# Fitting a nanobody to a DUF4303 protein, swap by swap

A phenylalanine sits on a strand of this target, offering a greasy aromatic ring at a site otherwise rich in acidic loops. The target is a DUF4303 domain-containing protein from Eubacteriales, and the sequence may cover just one domain of it.

Target: MEQFFLDLQPAIEKAVRHTMEKIRLEIGKEHIYSAALVTDSDCITLFLAVNTEEALARRDETDRTPERLAELRKYWSEELVSHVADGSFSLNRYIPDEWGYSDGTNSELNQVSRQLYDQEATLSDTDDDAYDEVHEQFQEQFLETVALVFETLQAEGVFAPETLCFISMSDDDRTPDIEDDSARRLNTPEQYEQFQTWASFFNG

Starting nanobody: QVQLQESGGGLVQAGGSLRLSCAASGSIYRRYDMTWYRQAPGKQREWVATMASVGVAAYASSVEGRFTLSRDNAKNTVYLQMNSLKPEDTAVYYCNLTSGGKKYWGQGTQVTVSS

Modelled complex:
């Protein structure tokens, strides 16, 4: 397990570095404000998402249409939706699945996802009680590895200092804590405060 | 609170195509992943592909280039287009969604590929 993640880390770094080069060409002159590495609840996939202030603004304008506001009311409180409607809250600012740019289908990160699944699948040989503990350890080591990838790439300048970096997970009870912990770890205190302010709108 | 319904399975000749659907109902926000697994008789369940919440797909090596995922967010449905089918693709195909840390499984749909 430990050797697997030692070998995986440079593979992720390479894949993200190359994917960012491609995304920057797509983005052109737009201004990147955030990037996320996103996994599923089982930690068998890894994807990159990136957003720009320009893409966010286009999405926020769409969210203020009557049709979109009606849809948002199915999922969010009237208080939150009223802030979306009056423009005082940018709902999608730190929701990676609503962002404008990501790695493409069959990207180099797909190879990372295959390695994650193949390694996770070897855990099925344990009994049910030991499986849960070993699976949790796998996920913890994976999330640590992803954080180290971000730190390495930030030090290389792959992500600019103004880019807020965090780790996200699909809809999971752990997602808010994973996002908050990584946003705190990977960014300046000022950037983290901006993330916390945004996140506070979901707490009512 | 989430219910999944697979459809689109059936019998097909080798080299043929099928399109599977996995429709999710219940209280779902669009940040879900939807994953396809398959299980042949006497074998362990095998990961096939994941449609991530960010709209990107990852595929197992055994199906890459032959299978394609797509998603219709308005219908909360993920599609698995299966081309160039082989007898080894014969299995029950299950969709899976994780929401709030809970796993939801469909009942499965049989795919049988004859030589």
């Amino acid at each position: 397990m430990e050797q697997f993640f030692l070998d995986l880390q440079p593979a992720i770094e390479k894949a993200v570095r190359h994917t960012m080069e491609k995304i920057r060409l797509e983005i052109g002159k737009e201004h990147i404000y955030s990037a996320a590495l996103v996994t599923d609840s089982d930690c068998i996939t890894l994807f990159l998402a990136v957003n720009t202030e320009e893409a966010l603004a286009r999405r926020d304008e769409t969210d203020r249409t009557p049709e979109r506001l009606a849809e948002l009311r199915k999922y969010w409180s009237e208080e939150l939706v009223s802030h979306v409607a009056d423009g005082s809250f940018s709902l999608n600012r730190y929701i990676p699945d609503e962002w404008g740019y990501s790695d493409g289908t069959n990207s180099e990160l797909n190879q990372v996802s295959r390695q994650l699944y193949d390694q996770e699948a070897t855990l099925s040989d344990t009994d049910d009680d030991a499986y849960d503990e070993v699976h949790e350890q796998f996920q913890e080591q994976f999330l640590e590895t992803v954080a180290l990838v971000f730190e390495t790439l930030q030090a290389e300048g792959v992500f600019a200092p103004e880019t807020l970096c965090f780790i996200s997970m699909s809809d999971d009870d752990r997602t808010p804590d994973i996002e908050d912990d990584s946003a705190r770890r990977l960014n300046t205190p000022e950037q983290y405060e901006q993330f916390q302010t945004w996140a506070s709108f979901f707490n009512g | 609170q989430v219910q999944l319904q697979e459809s689109g399975g059936g019998l097909v000749q080798a080299g043929g195509s099928l399109r599977l659907s996995c429709a999710a109902s219940g209280s779902i926000y669009r940040r879900y992943d939807m994953t396809w697994y398959r299980q042949a008789p006497g074998k362990q369940r095998e990961w096939v592909a994941t449609m991530a919440s960010v709209g990107v797909a990852a595929y197992a090596s055994s199906v890459e280039g032959r299978f394609t995922l797509s998603r219709d967010n308005a219908k909360n449905t993920v599609y698995l287009q299966m081309n160039s089918l082989k007898p080894e693709d014969t299995a029950v195909y299950y969709c899976n969604l994780t929401s709030g840390g809970k796993k939801y499984w469909g009942q499965g749909t049989q795919v049988t590929v004859s030589s």

Every structure and outcome here is a computed prediction, and none has been tested by experiment. Numbering runs sequentially along each chain and follows no antibody scheme.

That ring is the target's Phe47, and the nanobody's CDR2 loop lies against it. CDR1 reaches toward the target's Asp97, CDR3 meets its Asp42 and Asp171, and framework residues cover a helix bearing its Arg114 and Tyr117. Each candidate is built on the best design so far, the parent sequence, and compared with it. All swaps are in the binder.

## 1. Val54Ile + Val56Ala

With these two CDR2 swaps, the modelled interface improves. Ile54 keeps the valine's contacts with the target's Val38, Phe47 and Pro96 and also reaches Asp97. Ala56 stays against Phe47, trading the target's Asp103 for Gly104. The longer side chain may fill the hydrophobic patch better, or the shorter one may relieve crowding, but their effects cannot be separated. Both enter the parent sequence.

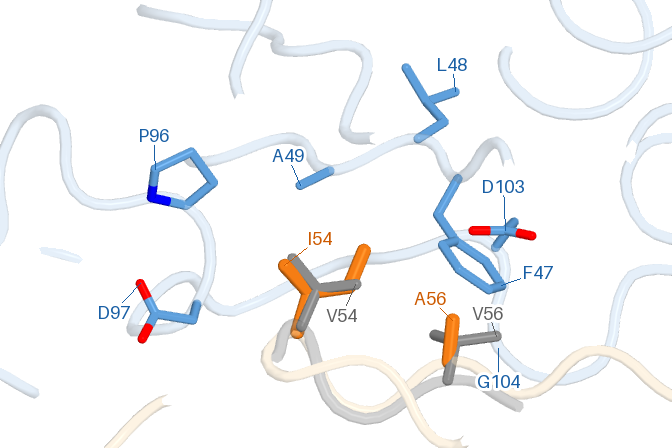
Val54Ile + Val56Ala near the target's Phe47, Pro96 and Asp97, with old side chains in gray, new ones in orange and target residues in blue. Only one of the repeated predictions is pictured each time, with dashes for its possible hydrogen bonds; a bond that most other predictions lack is treated as absent in the text.

## 2. Thr50Ser + Gly101Leu

This pair underperforms in silico. In CDR2, serine lacks threonine's methyl group and only grazes the target's Thr45, where Thr50 sat snugly. In CDR3, Leu101 presses on the target's Asp173, an unpromising partner for a greasy side chain, which glycine only skirted. Binder Ile54 also loses the target's Val38. Either swap could be responsible, and neither is kept.

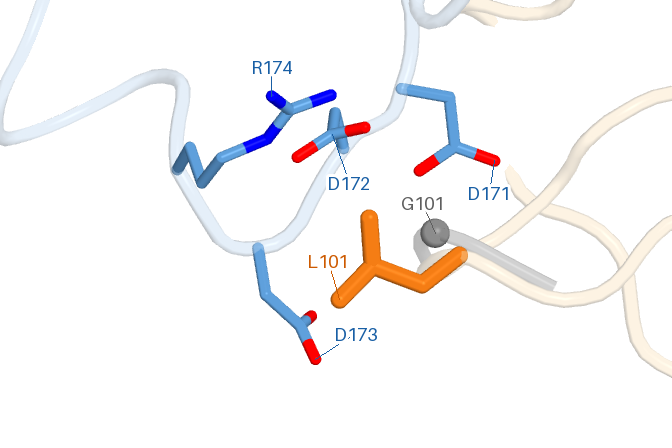
Gly101Leu beside the target's Asp171, Asp172 and Asp173.

## 3. Ser99Gly

Predicted affinity stays about the same. Removing this CDR3 side chain costs a hydrogen bond to the target's Asp171, while binder Arg31 picks up contact with the target's Ile95. The bond appears dispensable, or its loss is offset. The parent sequence keeps Ser99.

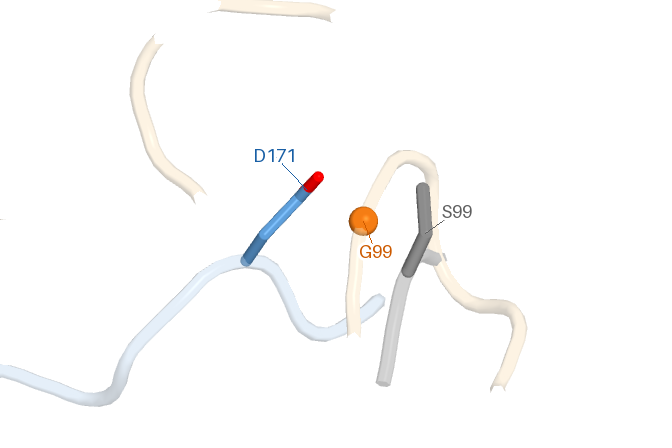
Ser99Gly next to the target's Asp171.

## 4. Ala58Thr

The candidate underperforms by a wide margin in silico. Like the alanine, Thr58 in CDR2 rests on the target's Phe47, and it adds packing and a hydrogen bond with the target's Asn110. Those gains do not explain the result. Possibly a branched, polar side chain is awkward to accommodate between the ring and the neighboring helix. Ala58 stays.

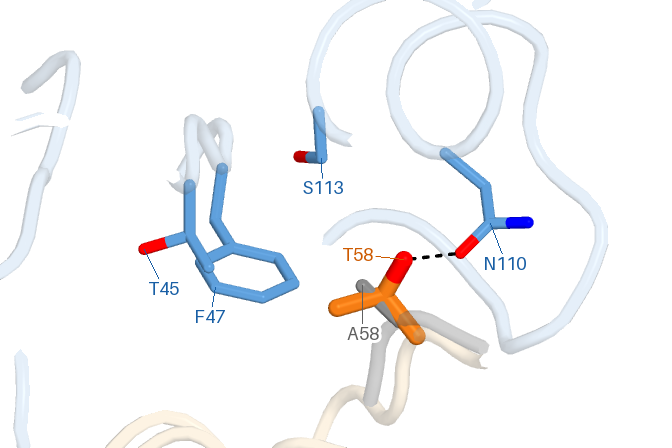
Ala58Thr among the target's Thr45, Phe47, Asn110 and Ser113.

## 5. Tyr59Phe

The modelled interface holds roughly steady. Phe59 in CDR2 still lies against the target's Thr105, and its backbone still hydrogen-bonds to the target's Asn110 and Arg114, so the tyrosine hydroxyl seems to contribute little. Farther away, binder Gly100 loses its backbone bond with the target's Asp171. The swap is not adopted.

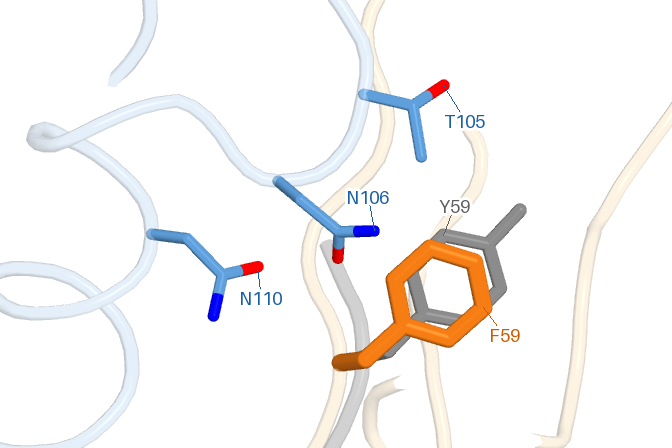
Tyr59Phe alongside the target's Thr105, Asn106 and Asn110.

## 6. Tyr29Met + Ile54Pro

Together these swaps are expected to reduce affinity sharply. Position 29 in CDR1 merely trades a faint touch on the target's Trp76 for one on Tyr75. Pro54, however, gives up isoleucine's packing on the target's Val38, Phe47, Pro96 and Asp97, and only brushes Pro96, Asp97 and Ser102. That makes proline the likelier cause, though it is not tested alone. Both swaps are dropped.

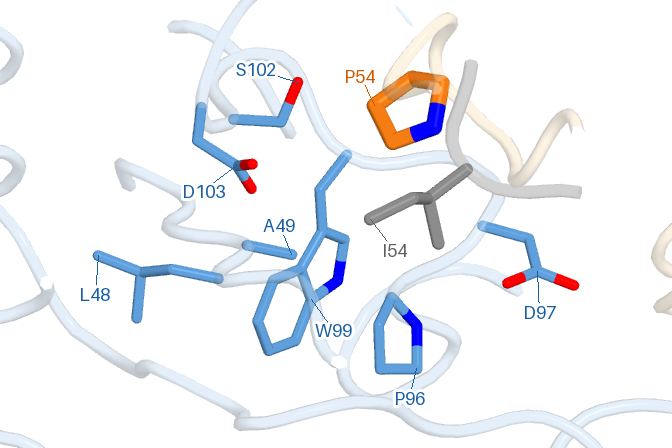
Ile54Pro near the target's Pro96, Asp97 and Ser102.

## 7. Asp33Ala

This CDR1 swap outperforms the parent sequence in silico. Asp33 hydrogen-bonded to the target's Ser170, whereas alanine makes only glancing contact with Ser170 and Asp40. Binder Gly100 also loses its backbone bond with the target's Asp171.

Why would fewer hydrogen bonds help? The target is strongly acidic here, so removing a negative charge plausibly relieves repulsion that outweighs the lost bonds. Ala33 is carried forward.

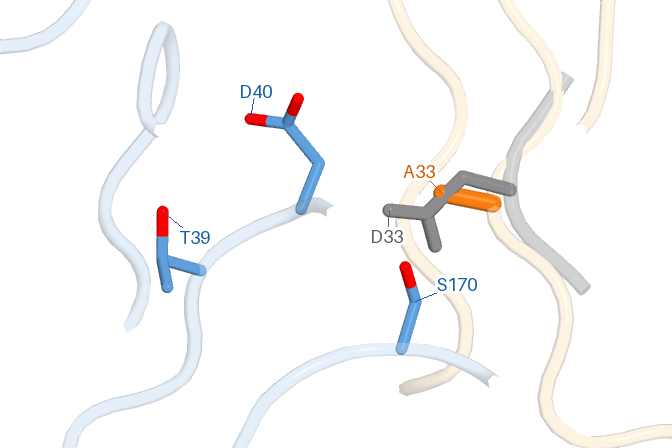
Asp33Ala facing the target's Thr39, Asp40 and Ser170.

## 8. Ala57Ile

Here the modelled interface deteriorates. Ala57 in CDR2 only skimmed the target, from Phe47 to Asn110. Isoleucine settles on the target's Thr105 and forms a backbone-to-backbone hydrogen bond with its Gly104, but binder Thr98 comes away from the target's Ser41. The added bulk may shift the nanobody at the expense of its fit elsewhere. Alanine remains.

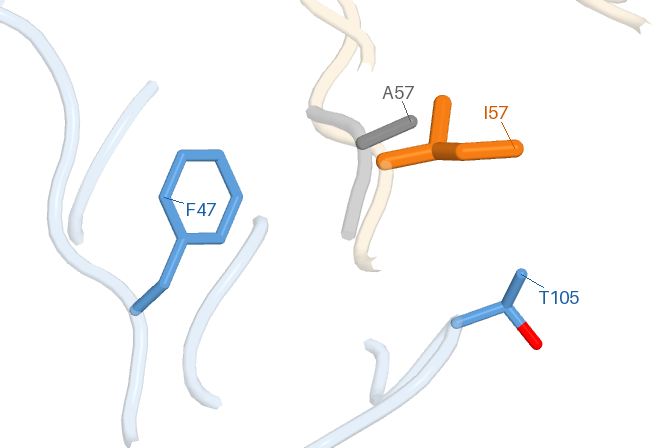
Ala57Ile by the target's Phe47 and Thr105.

## 9. Ala58Gly

A large drop in affinity is predicted. Without the methyl group, position 58 hardly reaches the target's Phe47. Binder Tyr29, Ile54 and Thr98 lose packing on the target's Trp76, Asp97 and Ser41 respectively, although binder Ser53 gains a hydrogen bond to the target's Ser170. Since threonine also fares badly, this spot seems sized for a single methyl group, and Ala58 is retained.

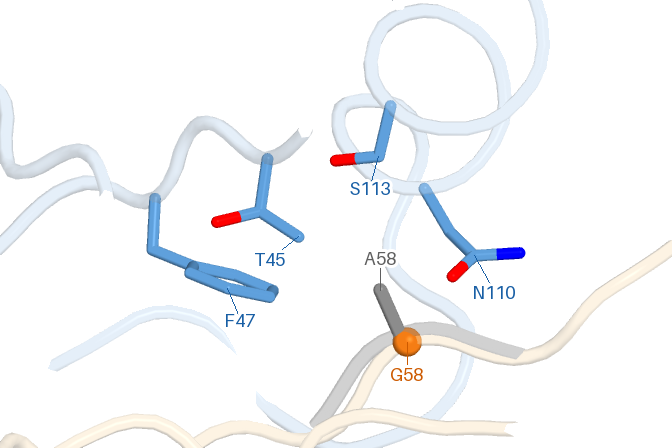
Ala58Gly with the target's Thr45, Phe47, Asn110 and Ser113.

## 10. Lys103Thr

The modelled interface deteriorates badly. Lys103 in CDR3 formed a salt bridge with the target's Asp42, and the short, neutral threonine finds no lasting partner. The pose shifts too: CDR1 makes new contacts, but binder Arg31, Trp47 and Ile54 lose their hold on the target's Asp97, Arg114 and Val38 respectively. The salt bridge probably helps position the whole nanobody. The lysine stays.

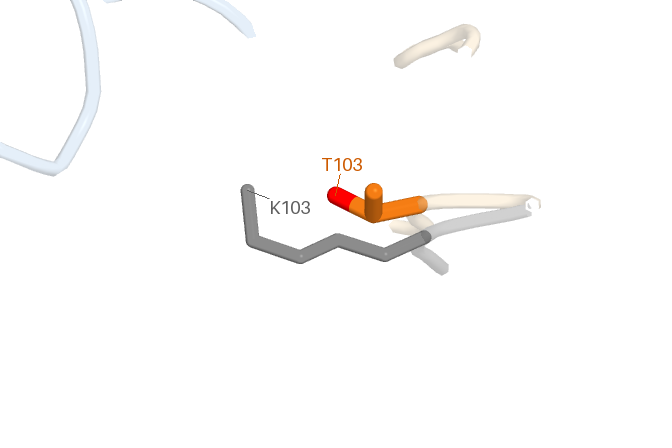
Lys103Thr, with the old binder laid onto the new pose and no target residue close enough to be drawn.

## 11. Gly101Ser

This CDR3 swap is expected to enhance affinity. Serine itself only grazes the target's Asp173, much as glycine did, but neighboring binder Gly100 gains a backbone-to-backbone hydrogen bond with that aspartate. Serine may steady the loop in a useful shape. Being small and polar, it should also suit these acidic surroundings better than the leucine of candidate 2. Ser101 joins the parent sequence.

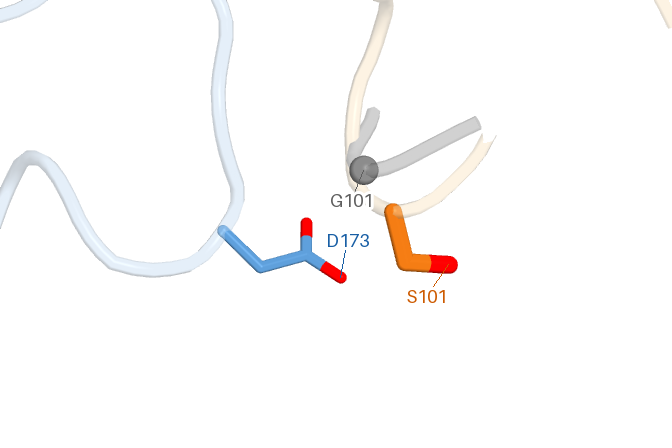
Gly101Ser beside the target's Asp173.

## 12. Arg31Gln + Ala52Pro

In silico, this candidate falls far short of the parent sequence. Arg31 in CDR1 lay against the target's Asp97 and shared a backbone hydrogen bond with its Asp171, while Ala52 in CDR2 rested on its Phe47. After the swaps, the binder cannot be placed with confidence, so no new contacts can be read. Lost positive charge or a proline-distorted loop could each be to blame. Neither swap is kept.

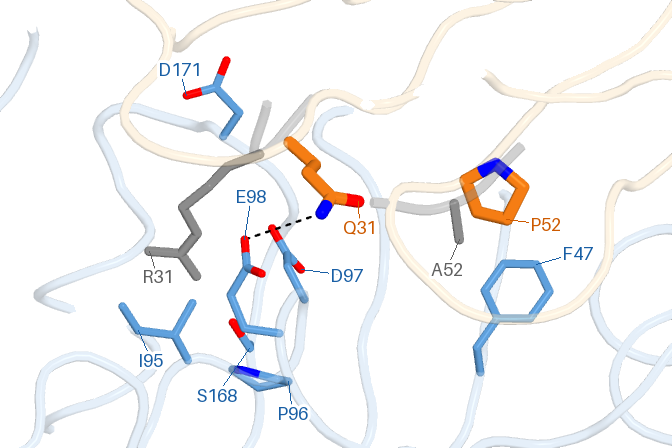
Arg31Gln + Ala52Pro with the target's Phe47, Asp97 and Asp171.

## 13. Ala57Gly

Little changes in the predicted outcome. Glycine, like alanine, sits lightly near the target's Phe47 and Asn110, and it also brushes Thr105. Taken with the isoleucine result, this suggests that position 57 needs to stay small but, unlike position 58, can spare its methyl group. The parent sequence is unchanged.

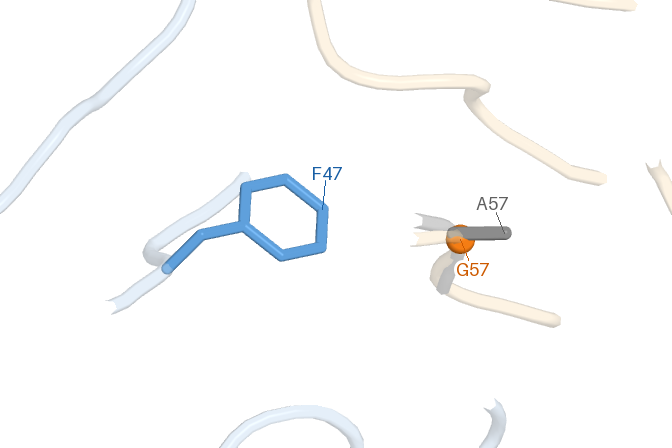
Ala57Gly near the target's Phe47.

## 14. Arg30Tyr

The candidate performs on a par with the parent sequence in silico. Arg30 in CDR1 made only passing contact with the target's Asp97. Tyrosine instead packs against the target's Tyr75, while binder Ile54 loses touch with the target's Ala49. The new aromatic contact brings no evident net gain, and Arg30 stays.

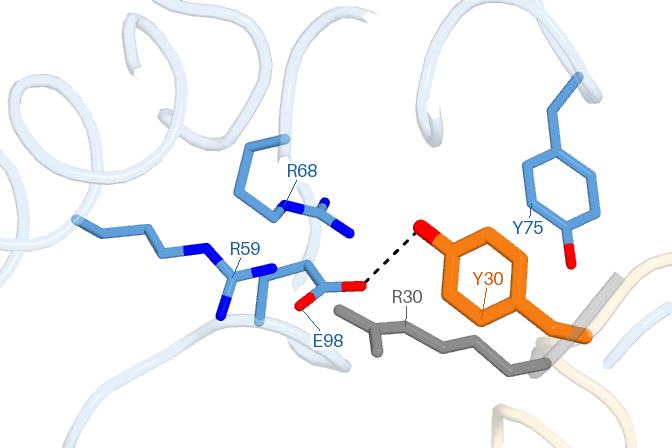
Arg30Tyr with the target's Arg59, Arg68, Tyr75 and Glu98.

## 15. Tyr59His + Gly100Asn

These swaps are expected to reduce affinity. His59 preserves the backbone hydrogen bonds to the target's Asn110 and Arg114. Asn100 in CDR3 keeps a backbone bond to the target's Asp171 but loses the one with Asp173. Binder Ser101 gains a hydrogen bond to the target's Asp172, and binder Ser61 slips off its Arg114. The contacts cast suspicion on position 100 without clearing the histidine. Both are discarded.

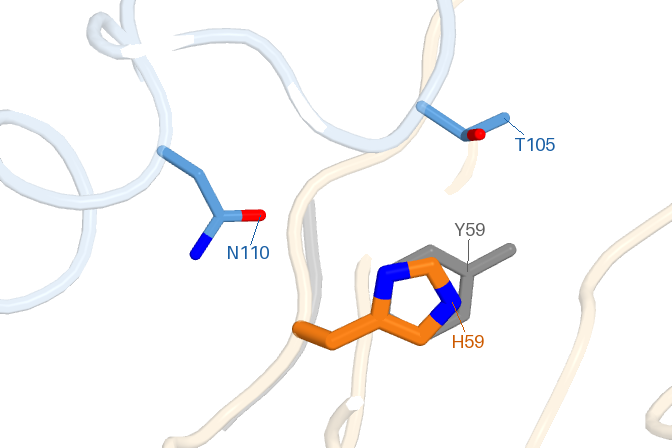
Tyr59His next to the target's Thr105 and Asn110.

## 16. Gly100Gln

Made alone, this swap underperforms in silico. Gln100 has a backbone bond with the target's Asp171 but, like asparagine, none with Asp173. Binder Ser61 again leaves the target's Arg114, while binder Ile54 gains contact with the target's Ser102. Glycine can adopt backbone angles that other residues resist, which may be what lets it reach both aspartates. Gly100 is retained.

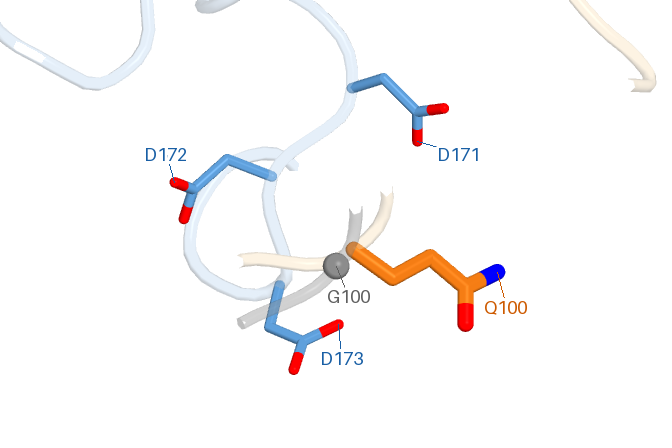
Gly100Gln by the target's Asp171, Asp172 and Asp173.

## 17. Arg31Ile

The modelled interface deteriorates with this CDR1 swap. Isoleucine makes no persistent contact, giving up arginine's packing on the target's Asp97 and the backbone bond with its Asp171. Binder Tyr29 and Tyr32 find new partners, but binder Ile54 lifts off the target's Val38, Phe47 and Pro96. A long, positive side chain probably suits this acidic region, which also fits the glutamine in candidate 12. Arg31 stays.

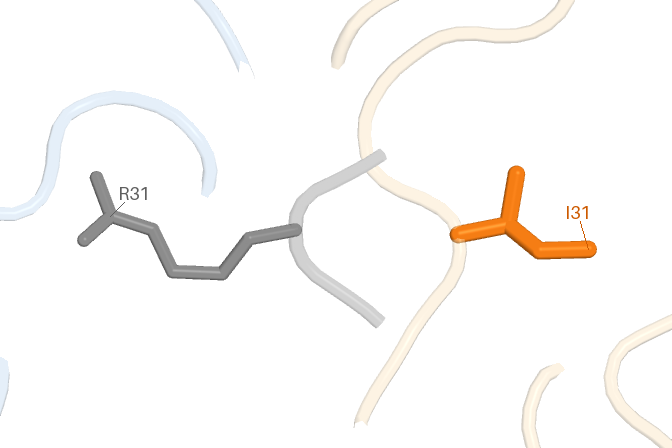
Arg31Ile, shown with the old binder laid onto the new pose and no target residue near enough to be drawn.

## What this target wants from a binder

The best design is candidate 11, which carries Asp33Ala + Val54Ile + Val56Ala + Gly101Ser. It far outperforms the starting nanobody in silico, and its interface is predicted with confidence.

Final nanobody: QVQLQESGGGLVQAGGSLRLSCAASGSIYRRYAMTWYRQAPGKQREWVATMASIGAAAYASSVEGRFTLSRDNAKNTVYLQMNSLKPEDTAVYYCNLTSGSKKYWGQGTQVTVSS

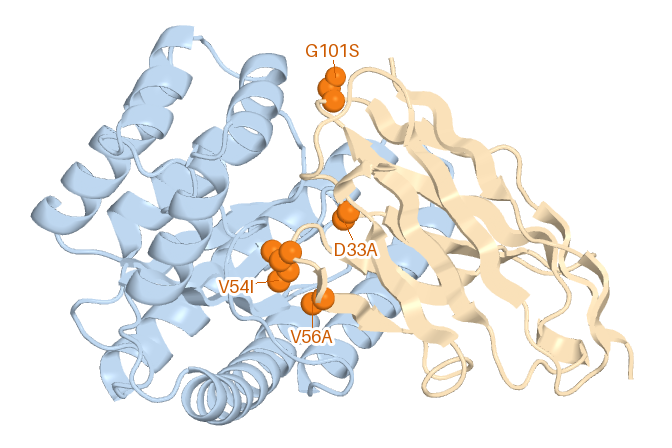
The whole final complex, with the target in pale blue, the binder in pale orange and side chains that differ from the start as orange spheres.

The predictions favor a close, nonpolar fit around the target's Phe47. Binder alanines 52, 56 and 58 line the ring, while Ile54 extends over the surrounding hydrophobic patch and Thr50 meets the target's Thr45. Position 58 prefers alanine to both threonine and glycine, and position 57 does best when small.

Toward the acidic loops, the predictions favor positive side chains at binder Arg31 and Lys103, facing the target's Asp97 and Asp42, and a neutral alanine at 33. CDR3 meets the target's Asp171 and Asp173 best with glycine at 100 and a small, polar serine at 101. On the helix, binder Tyr59 works through its backbone, while framework Trp47, Ser61 and Glu64 gather around the target's Arg114, though those framework residues are never varied.

The predictions argue against negative charge at 33, extra bulk at 57, 58 or 100, and removing the positive charge at 31 or 103. Prolines in CDR2 are suspect too, although each is tried only alongside another swap. A new contact alone is a poor guide, since the predictions favor side chains whose size and charge suit their surroundings, even at the cost of a hydrogen bond.